Q: The target is protein adenylyltransferase: MDKSDLLRKKRTKILQAAAEHGAYNVRIFGSVARGEADESSDFDFLVDMEPGRSLLDLGGLLMDLQDLLGCPVDVVTERGLRKRIRDQVLKEAVAL

The starting nanobody is: EVQLVESGGGVVQPGGSLRLSCAASGFSISNEDVYWYRQAAGIERELIASITDDGSTWYVDSVKGRFTISRDNSENTMYLQMNSLRAEDTGLYYCAANEWRGGVPTQYWGQGTLVTVSS

Modelled complex:
């Protein structure tokens, strides 16, 4: 299944999983957002977290999205991005 | 042209009930997942309930057991029944739906309907 088609079919469940972990403003970046993904590509998610949430919530979201999508995922916050790539990622990010 | 129009908001005492409606035009909700969000002052919109095209429902923990989302495809309308309302439920309530074109989602929102829960 094409990554874009998978994203479309799973969008509602992705948003539900994010909300359960206190994540919001869910965006996609990386090769999927740029239209360059192939079957081996990961999903790269950028989220904001509610105040008081921990790295355990972020890790739980990563695991749930990996189970849901059936492929490797990464889940980061803006602070989790290296400074060198942060502006690029924010420019390419697509809201889900 | 796609439009979503919320109605049914108002002022209610704690413990009271309200029923929100979201009437869709310009598309049929029968093949779409639809959502309720709420936005309290100074906070980002939060997803609180969703219902899929096949009728599966989901609720955020803070509203489980108190809110019920439903859809009536023949009326092209969805609903949110809100019971046992609390002060923290005060906010603007938006319905939302998506259209997916070219790998990019376009999300449609209503104007919002205000719910105020005050003693």
């Amino acid at each position: 299944m094409d990554k874009s088609d998978l994203l479309r079919k799973k969008r509602t469940k992705i948003l539900q999983a994010a909300a359960e972990h206190g994540a919001y403003n869910v965006r996609i970046f990386g090769s999927v957002a740029r239209g360059e993904a192939d079957e081996s590509s990961d999903f790269d998610f950028l989220v904001d977290m509610e105040p008081g949430r921990s790295l355990l919530d972020l890790g739980g979201l990563l695991m749930d999205l990996q189970d849901l999508l059936g492929c490797p995922v990464d889940v980061v916050t803006e602070r989790g991005l290296r400074k060198r790539i942060r502006d690029q990622v924010l420019k390419e990010a697509v809201a889900l | 042209e796609v439009q979503l129009v919320e109605s049914g908001g108002g002022v209610v005492q704690p413990g009271g009930s309200l029923r929100l409606s979201c009437a869709a035009s310009g598309f049929s909700i029968s093949n779409e997942d639809v959502y309720w969000y709420r936005q309290a002052a100074g906070i980002e919109r939060e997803l609180i309930a969703s219902i899929t095209d096949d009728g599966s429902t989901w609720y955020v923990d803070s509203v489980k057991g108190r809110f019920t989302i439903s859809r009536d495809n023949s009326e092209n309308t969805m609903y949110l029944q809100m019971n046992s309302l609390r002060a923290e439920d005060t906010g603007l309530y938006y319905c939302a739906a998506n259209e997916w074109r070219g790998g990019v989602p376009t999300q449609y929102w209503g104007q919002g309907t205000l719910v105020t829960v005050s003693s």

All structures and binding effects discussed here are computed predictions rather than measurements.

With the nanobody numbered sequentially, what comes of changing S to D at position 56 in CDR2 and G to R at position 103 in CDR3?

A: The modelled interaction gets stronger, and this variant becomes the running best. S56 has no steady partner, whereas D56 grazes the target's oppositely charged K13. G103 only brushes target S4, while the long R103 side chain rests against target G35. Either change could supply the gain.

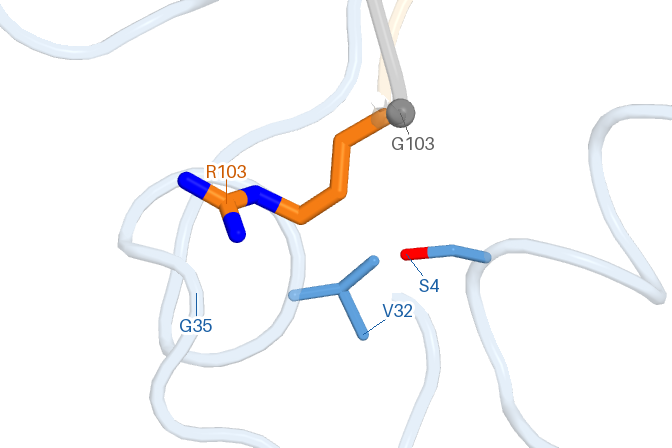
G to R at position 103, with the old side chain gray, the new one orange, and target S4, V32 and G35 blue. Only one of the repeated predictions is pictured each time, with dashes for its possible hydrogen bonds; only those that persist from model to model count as bonds in the text.

Q: What about Y to P at position 35 in CDR1, with D to N at position 56?

A: That variant comes out far behind in the prediction. Y35 hydrogen-bonds to R11 and T12 on a target helix and lies against T12 and L15, while D56 only skims target K13. The variant cannot be placed reliably, so its contacts are unknown. Proline lacks tyrosine's aromatic ring and hydroxyl, and may also distort the backbone.

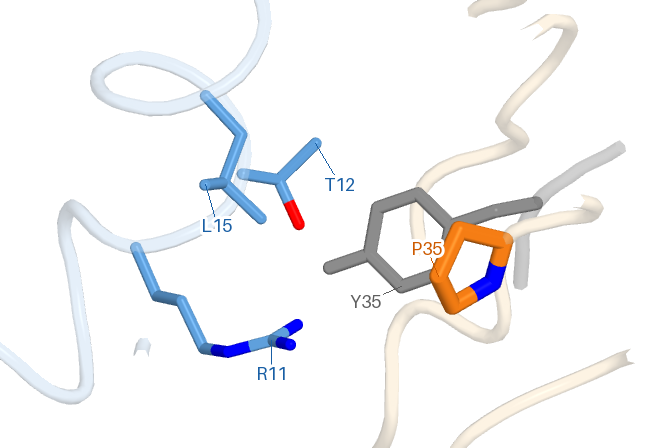
Y to P at position 35, with target R11, T12 and L15.

Q: How does W to Y at position 100 in CDR3 fare alongside R to G at position 103?

A: The pair is predicted to diminish binding. W100 spreads across target L7, R8 and R11, but the smaller tyrosine reaches only R8. Position 103 gives up target G35 for a faint touch on R8. The binder's V104 and P105 also lose target V94 and L96, respectively, suggesting that the loop shifts.

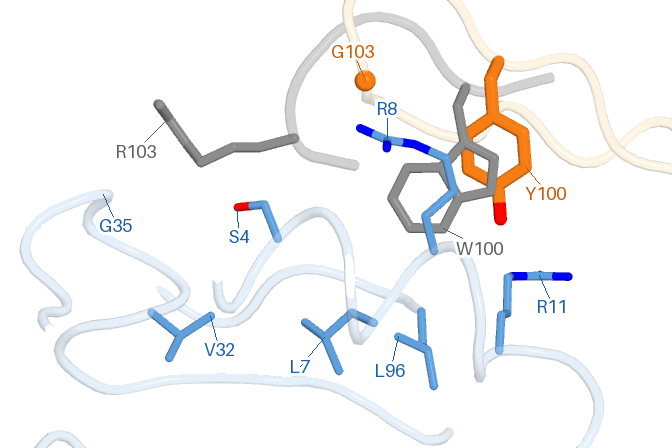
W to Y at position 100 and R to G at position 103, with target L7, R8, R11 and G35.

Q: And V to Y at position 104 in CDR3, alone?

A: It is predicted to boost binding and joins the running best. Valine touches target V94. Tyrosine keeps that contact, leans on target A33 and hydrogen-bonds to its backbone, so a longer side chain with a polar tip seems to suit this spot. The binder's Q107 also gains a hydrogen bond to target R11.

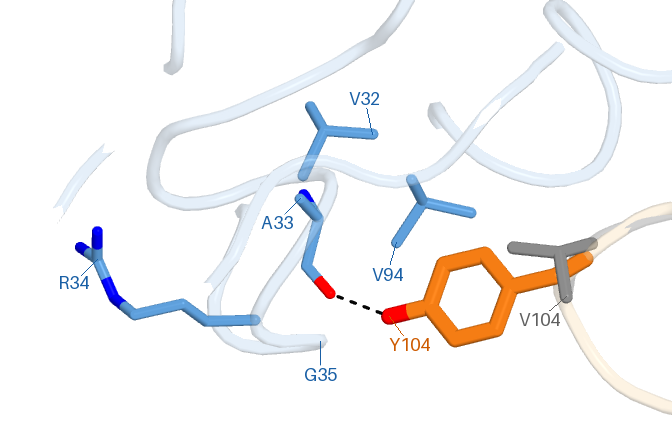
V to Y at position 104, with target A33 and V94.

Q: What does Y to A at position 35 do?

A: The modelled interaction gets much weaker. Tyrosine's hydrogen bonds and packing along target R11, T12 and L15 vanish, and alanine makes no lasting contact in their place. The binder's Y104 also stops leaning on target A33. This single change points to Y35 as an anchor that a methyl group is too short to replace.

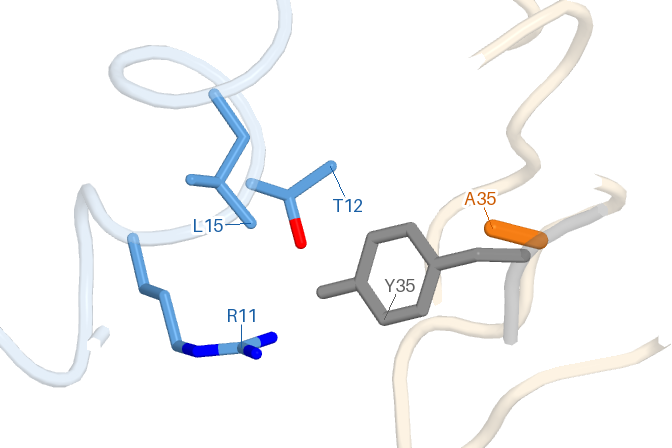
Y to A at position 35, with target R11, T12 and L15.

Q: What happens in CDR2 with D to W at position 56 and W to T at position 58?

A: They are predicted to destabilize the complex greatly. In the running best, D56 now forms a salt bridge with target K13, and W58 covers target Q16, A19 and E20, hydrogen-bonding to E20. No trustworthy arrangement emerges for the variant. Losing the charge, losing the broad ring at 58 or adding bulk at 56 could each contribute.

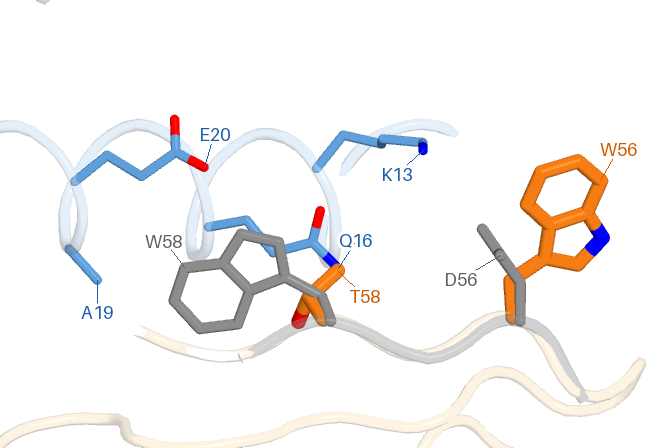
D to W at position 56 and W to T at position 58, overlaid on the earlier design's pose, with target K13, Q16, A19 and E20.

Q: How about W to F at position 100 with Y to V at position 104?

A: The prediction puts this variant far behind. Phenylalanine retains target R8 and R11 but misses L7. Valine retains target V94 but loses A33, including the backbone hydrogen bond. Both side chains shrink, and the reduced coverage probably explains the drop.

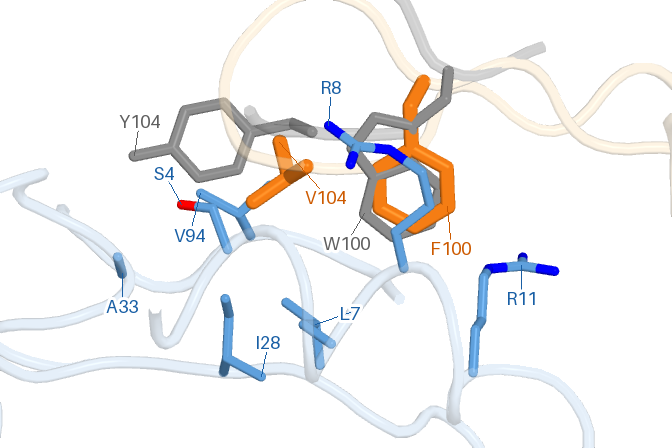
W to F at position 100 and Y to V at position 104, with target L7, R8, R11, A33 and V94.

Q: And S to K at position 50 in CDR2, with W to Y at position 100?

A: Predicted binding diminishes sharply. S50 hydrogen-bonds to target Q16, and W100 spans target L7, R8 and R11, but the variant's placement is too uncertain to assign new contacts. Lysine may crowd a space that fits serine, though its effect cannot be separated from the loss of tryptophan.

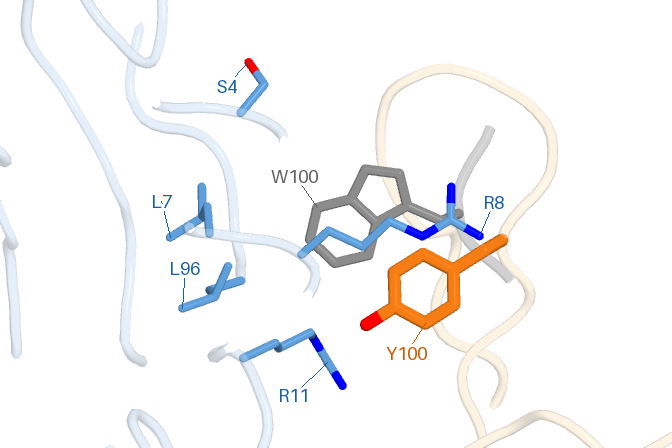
W to Y at position 100, overlaid on the earlier design's pose, with target L7, R8 and R11.

Q: What follows from S to P at position 50 and R to L at position 103?

A: The modelled interaction is far weaker, with no dependable binding geometry. Proline has no hydroxyl to reproduce serine's bond to target Q16, and it could disturb the binder's strand. Leucine is shorter than the arginine that meets target G35, and uncharged. These remain possible causes only.

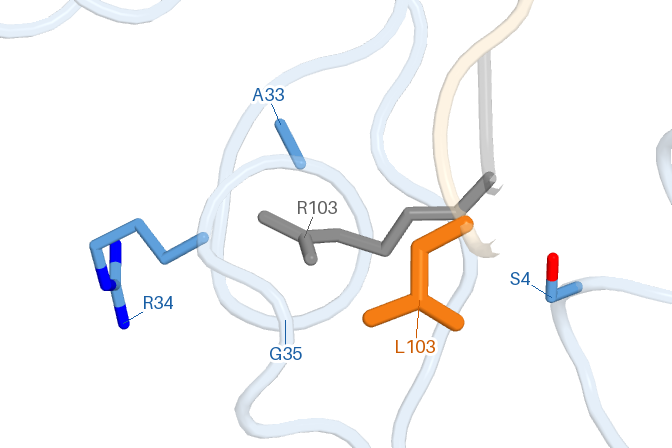
R to L at position 103, with target A33, R34 and G35.

Q: What about N to D at position 98 in CDR3, with R to G at position 103?

A: This combination is predicted to destabilize the complex severely. N98 sits against target R11 and hydrogen-bonds to it, while R103 meets target G35. The variant has no reliable placement, so contacts cannot settle the cause. It adds a negative charge and removes a positive one, and glycine may loosen the loop.

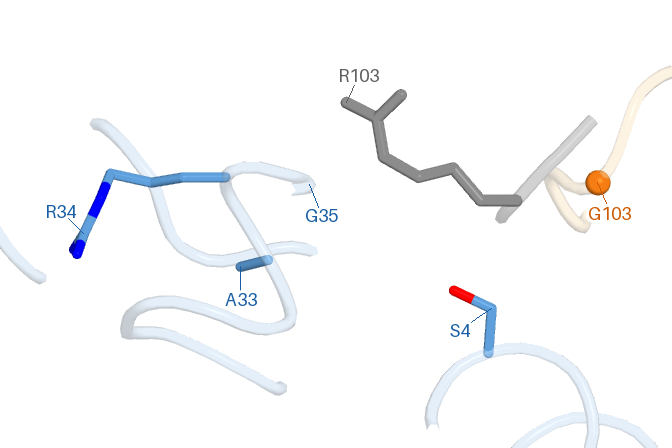
R to G at position 103, overlaid on the earlier design's pose, with target A33, R34 and G35.

Q: How does D to S at position 33 in CDR1 do with Q to F at position 107 in CDR3?

A: It falls far behind in the prediction. Serine keeps aspartate's hydrogen bond and packing with target T12. Phenylalanine lies against target R11 without glutamine's hydrogen bond. Meanwhile, the binder's Y104 gains contact with target L7 and a hydrogen bond to the backbone of target V32. These contacts do not readily explain so large a loss.

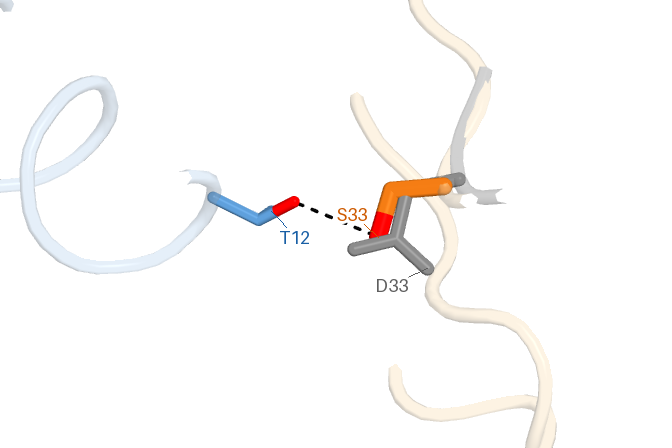
D to S at position 33, with target T12.

Q: And D to S at position 33 paired with Y to V at position 104?

A: The modelled interaction weakens greatly. In the running best, D33 bonds to target T12, and Y104 bridges target A33 and V94. Where the variant sits is unclear, but valine cannot supply tyrosine's hydrogen bond to the A33 backbone, which is a plausible part of the cost.

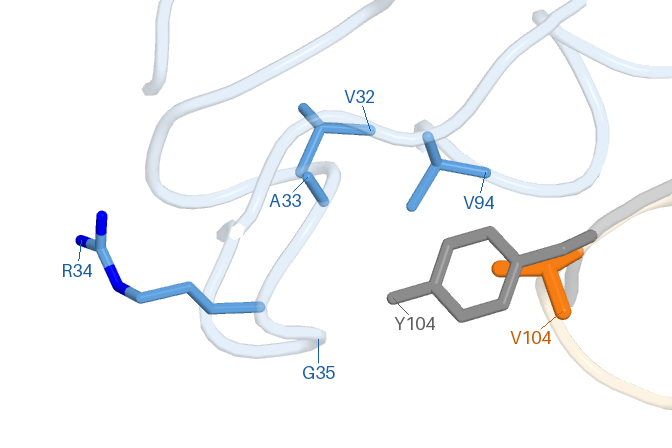
Y to V at position 104, with target A33 and V94.

Q: What do N to D at position 98 and P to I at position 105 do in CDR3?

A: They are predicted to diminish binding substantially. D98 forms a salt bridge with target R11 in place of asparagine's hydrogen bond and packing. However, I105 keeps only R11, where proline also touches target L96. The binder's W100 loses target L7 and R11, and its R103 loses target G35. Proline may hold the loop in shape, and a new salt bridge apparently cannot offset the wider losses.

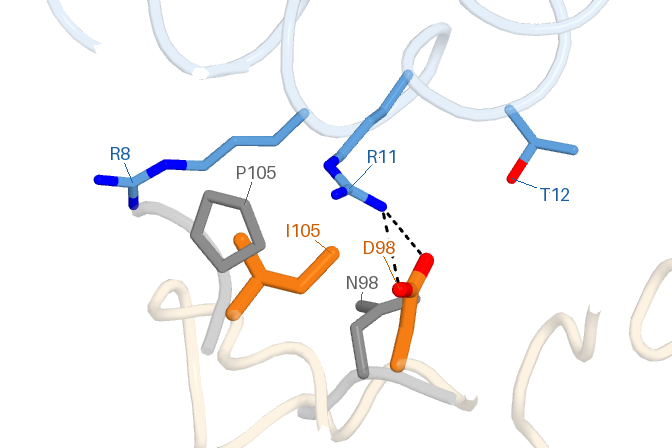
N to D at position 98 and P to I at position 105, with the old binder overlaid on the new pose beside target R8, R11 and T12.

Q: How about N to S at position 98 with Q to I at position 107?

A: The pair is predicted to stabilize the complex, and both changes enter the running best. The smaller S98 no longer presses against target R11 but still hydrogen-bonds to it. Isoleucine trades glutamine's bond to R11 for contact with target A95 and L96, nonpolar loop residues that plausibly suit its hydrocarbon side chain. Neither change can be credited alone.

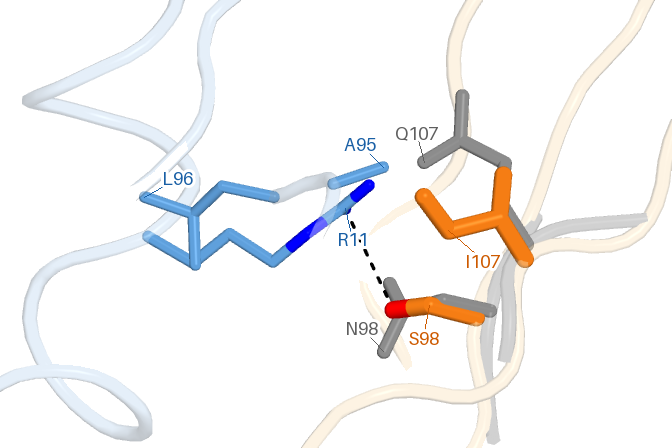
N to S at position 98 and Q to I at position 107, with target R11, A95 and L96.

Q: What does I to Y at position 107 do?

A: It comes out far behind in the prediction. Tyrosine touches target R11 and L96, hydrogen-bonding to R11 and the L96 backbone. Yet isoleucine's contact with target A95 disappears, and the binder's W100 loses target L7. The ring may displace the loop, which would also fit the earlier F107 variant. Added hydrogen bonds do not guarantee a gain.

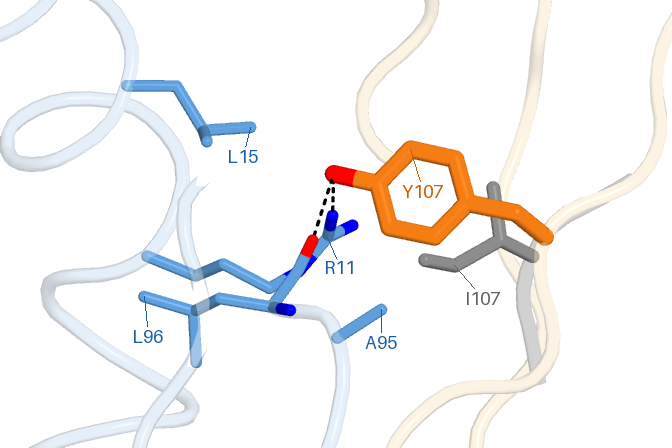
I to Y at position 107, with target R11, A95 and L96.

Q: And D to S at position 33 with S to A at position 98?

A: Predicted binding is essentially unchanged, so the running best stays. S33 preserves aspartate's hydrogen bond and packing with target T12, while A98 rests against target R11 instead of hydrogen-bonding. Unless the changes offset each other, neither the charge at 33 nor the hydroxyl at 98 seems essential.

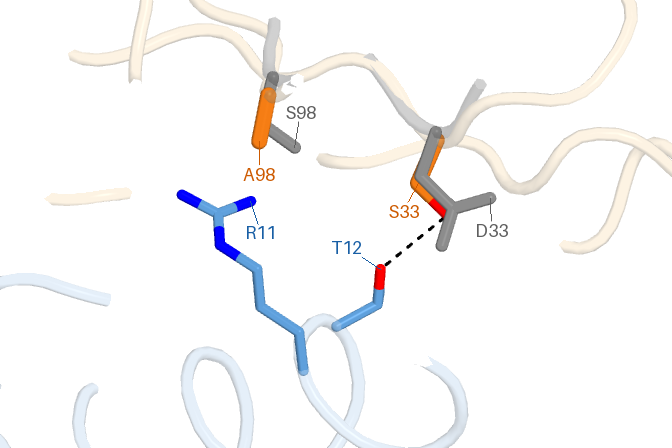
D to S at position 33 and S to A at position 98, with target R11 and T12.

Q: Which design is best overall?

A: The one carrying D56, S98, R103, Y104 and I107, which comes out far ahead of the start in the prediction and has a confidently modelled interface: EVQLVESGGGVVQPGGSLRLSCAASGFSISNEDVYWYRQAAGIERELIASITDDGDTWYVDSVKGRFTISRDNSENTMYLQMNSLRAEDTGLYYCAASEWRGRYPTIYWGQGTLVTVSS

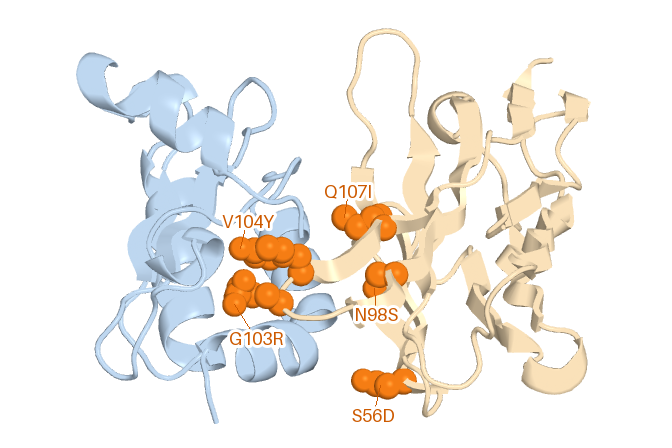
The whole final complex, with the target pale blue, the binder pale orange and side chains that differ from the start as orange spheres.

Q: What does this target want from a binder?

A: The predictions favor large aromatics along the target's helical surface: Y35 at R11, T12 and L15, W58 at Q16, A19 and E20, and W100 at L7, R8 and R11. Of these, only Y35 is tested alone. Small residues appear to fit between them, with a hydrogen-bonding group at binder position 33, serine at 50, and serine or perhaps alanine at 98.

In CDR3, they favor Y104 reaching the target's A33 backbone, and nonpolar P105 and I107 against target L96. The binder's D56 and R103 help as a pair.

They argue against trimming the aromatic anchors or placing an aromatic ring at 107. Proline at 35 or 50, lysine at 50 and aspartate at 98 also look best avoided, although each appears only alongside another change.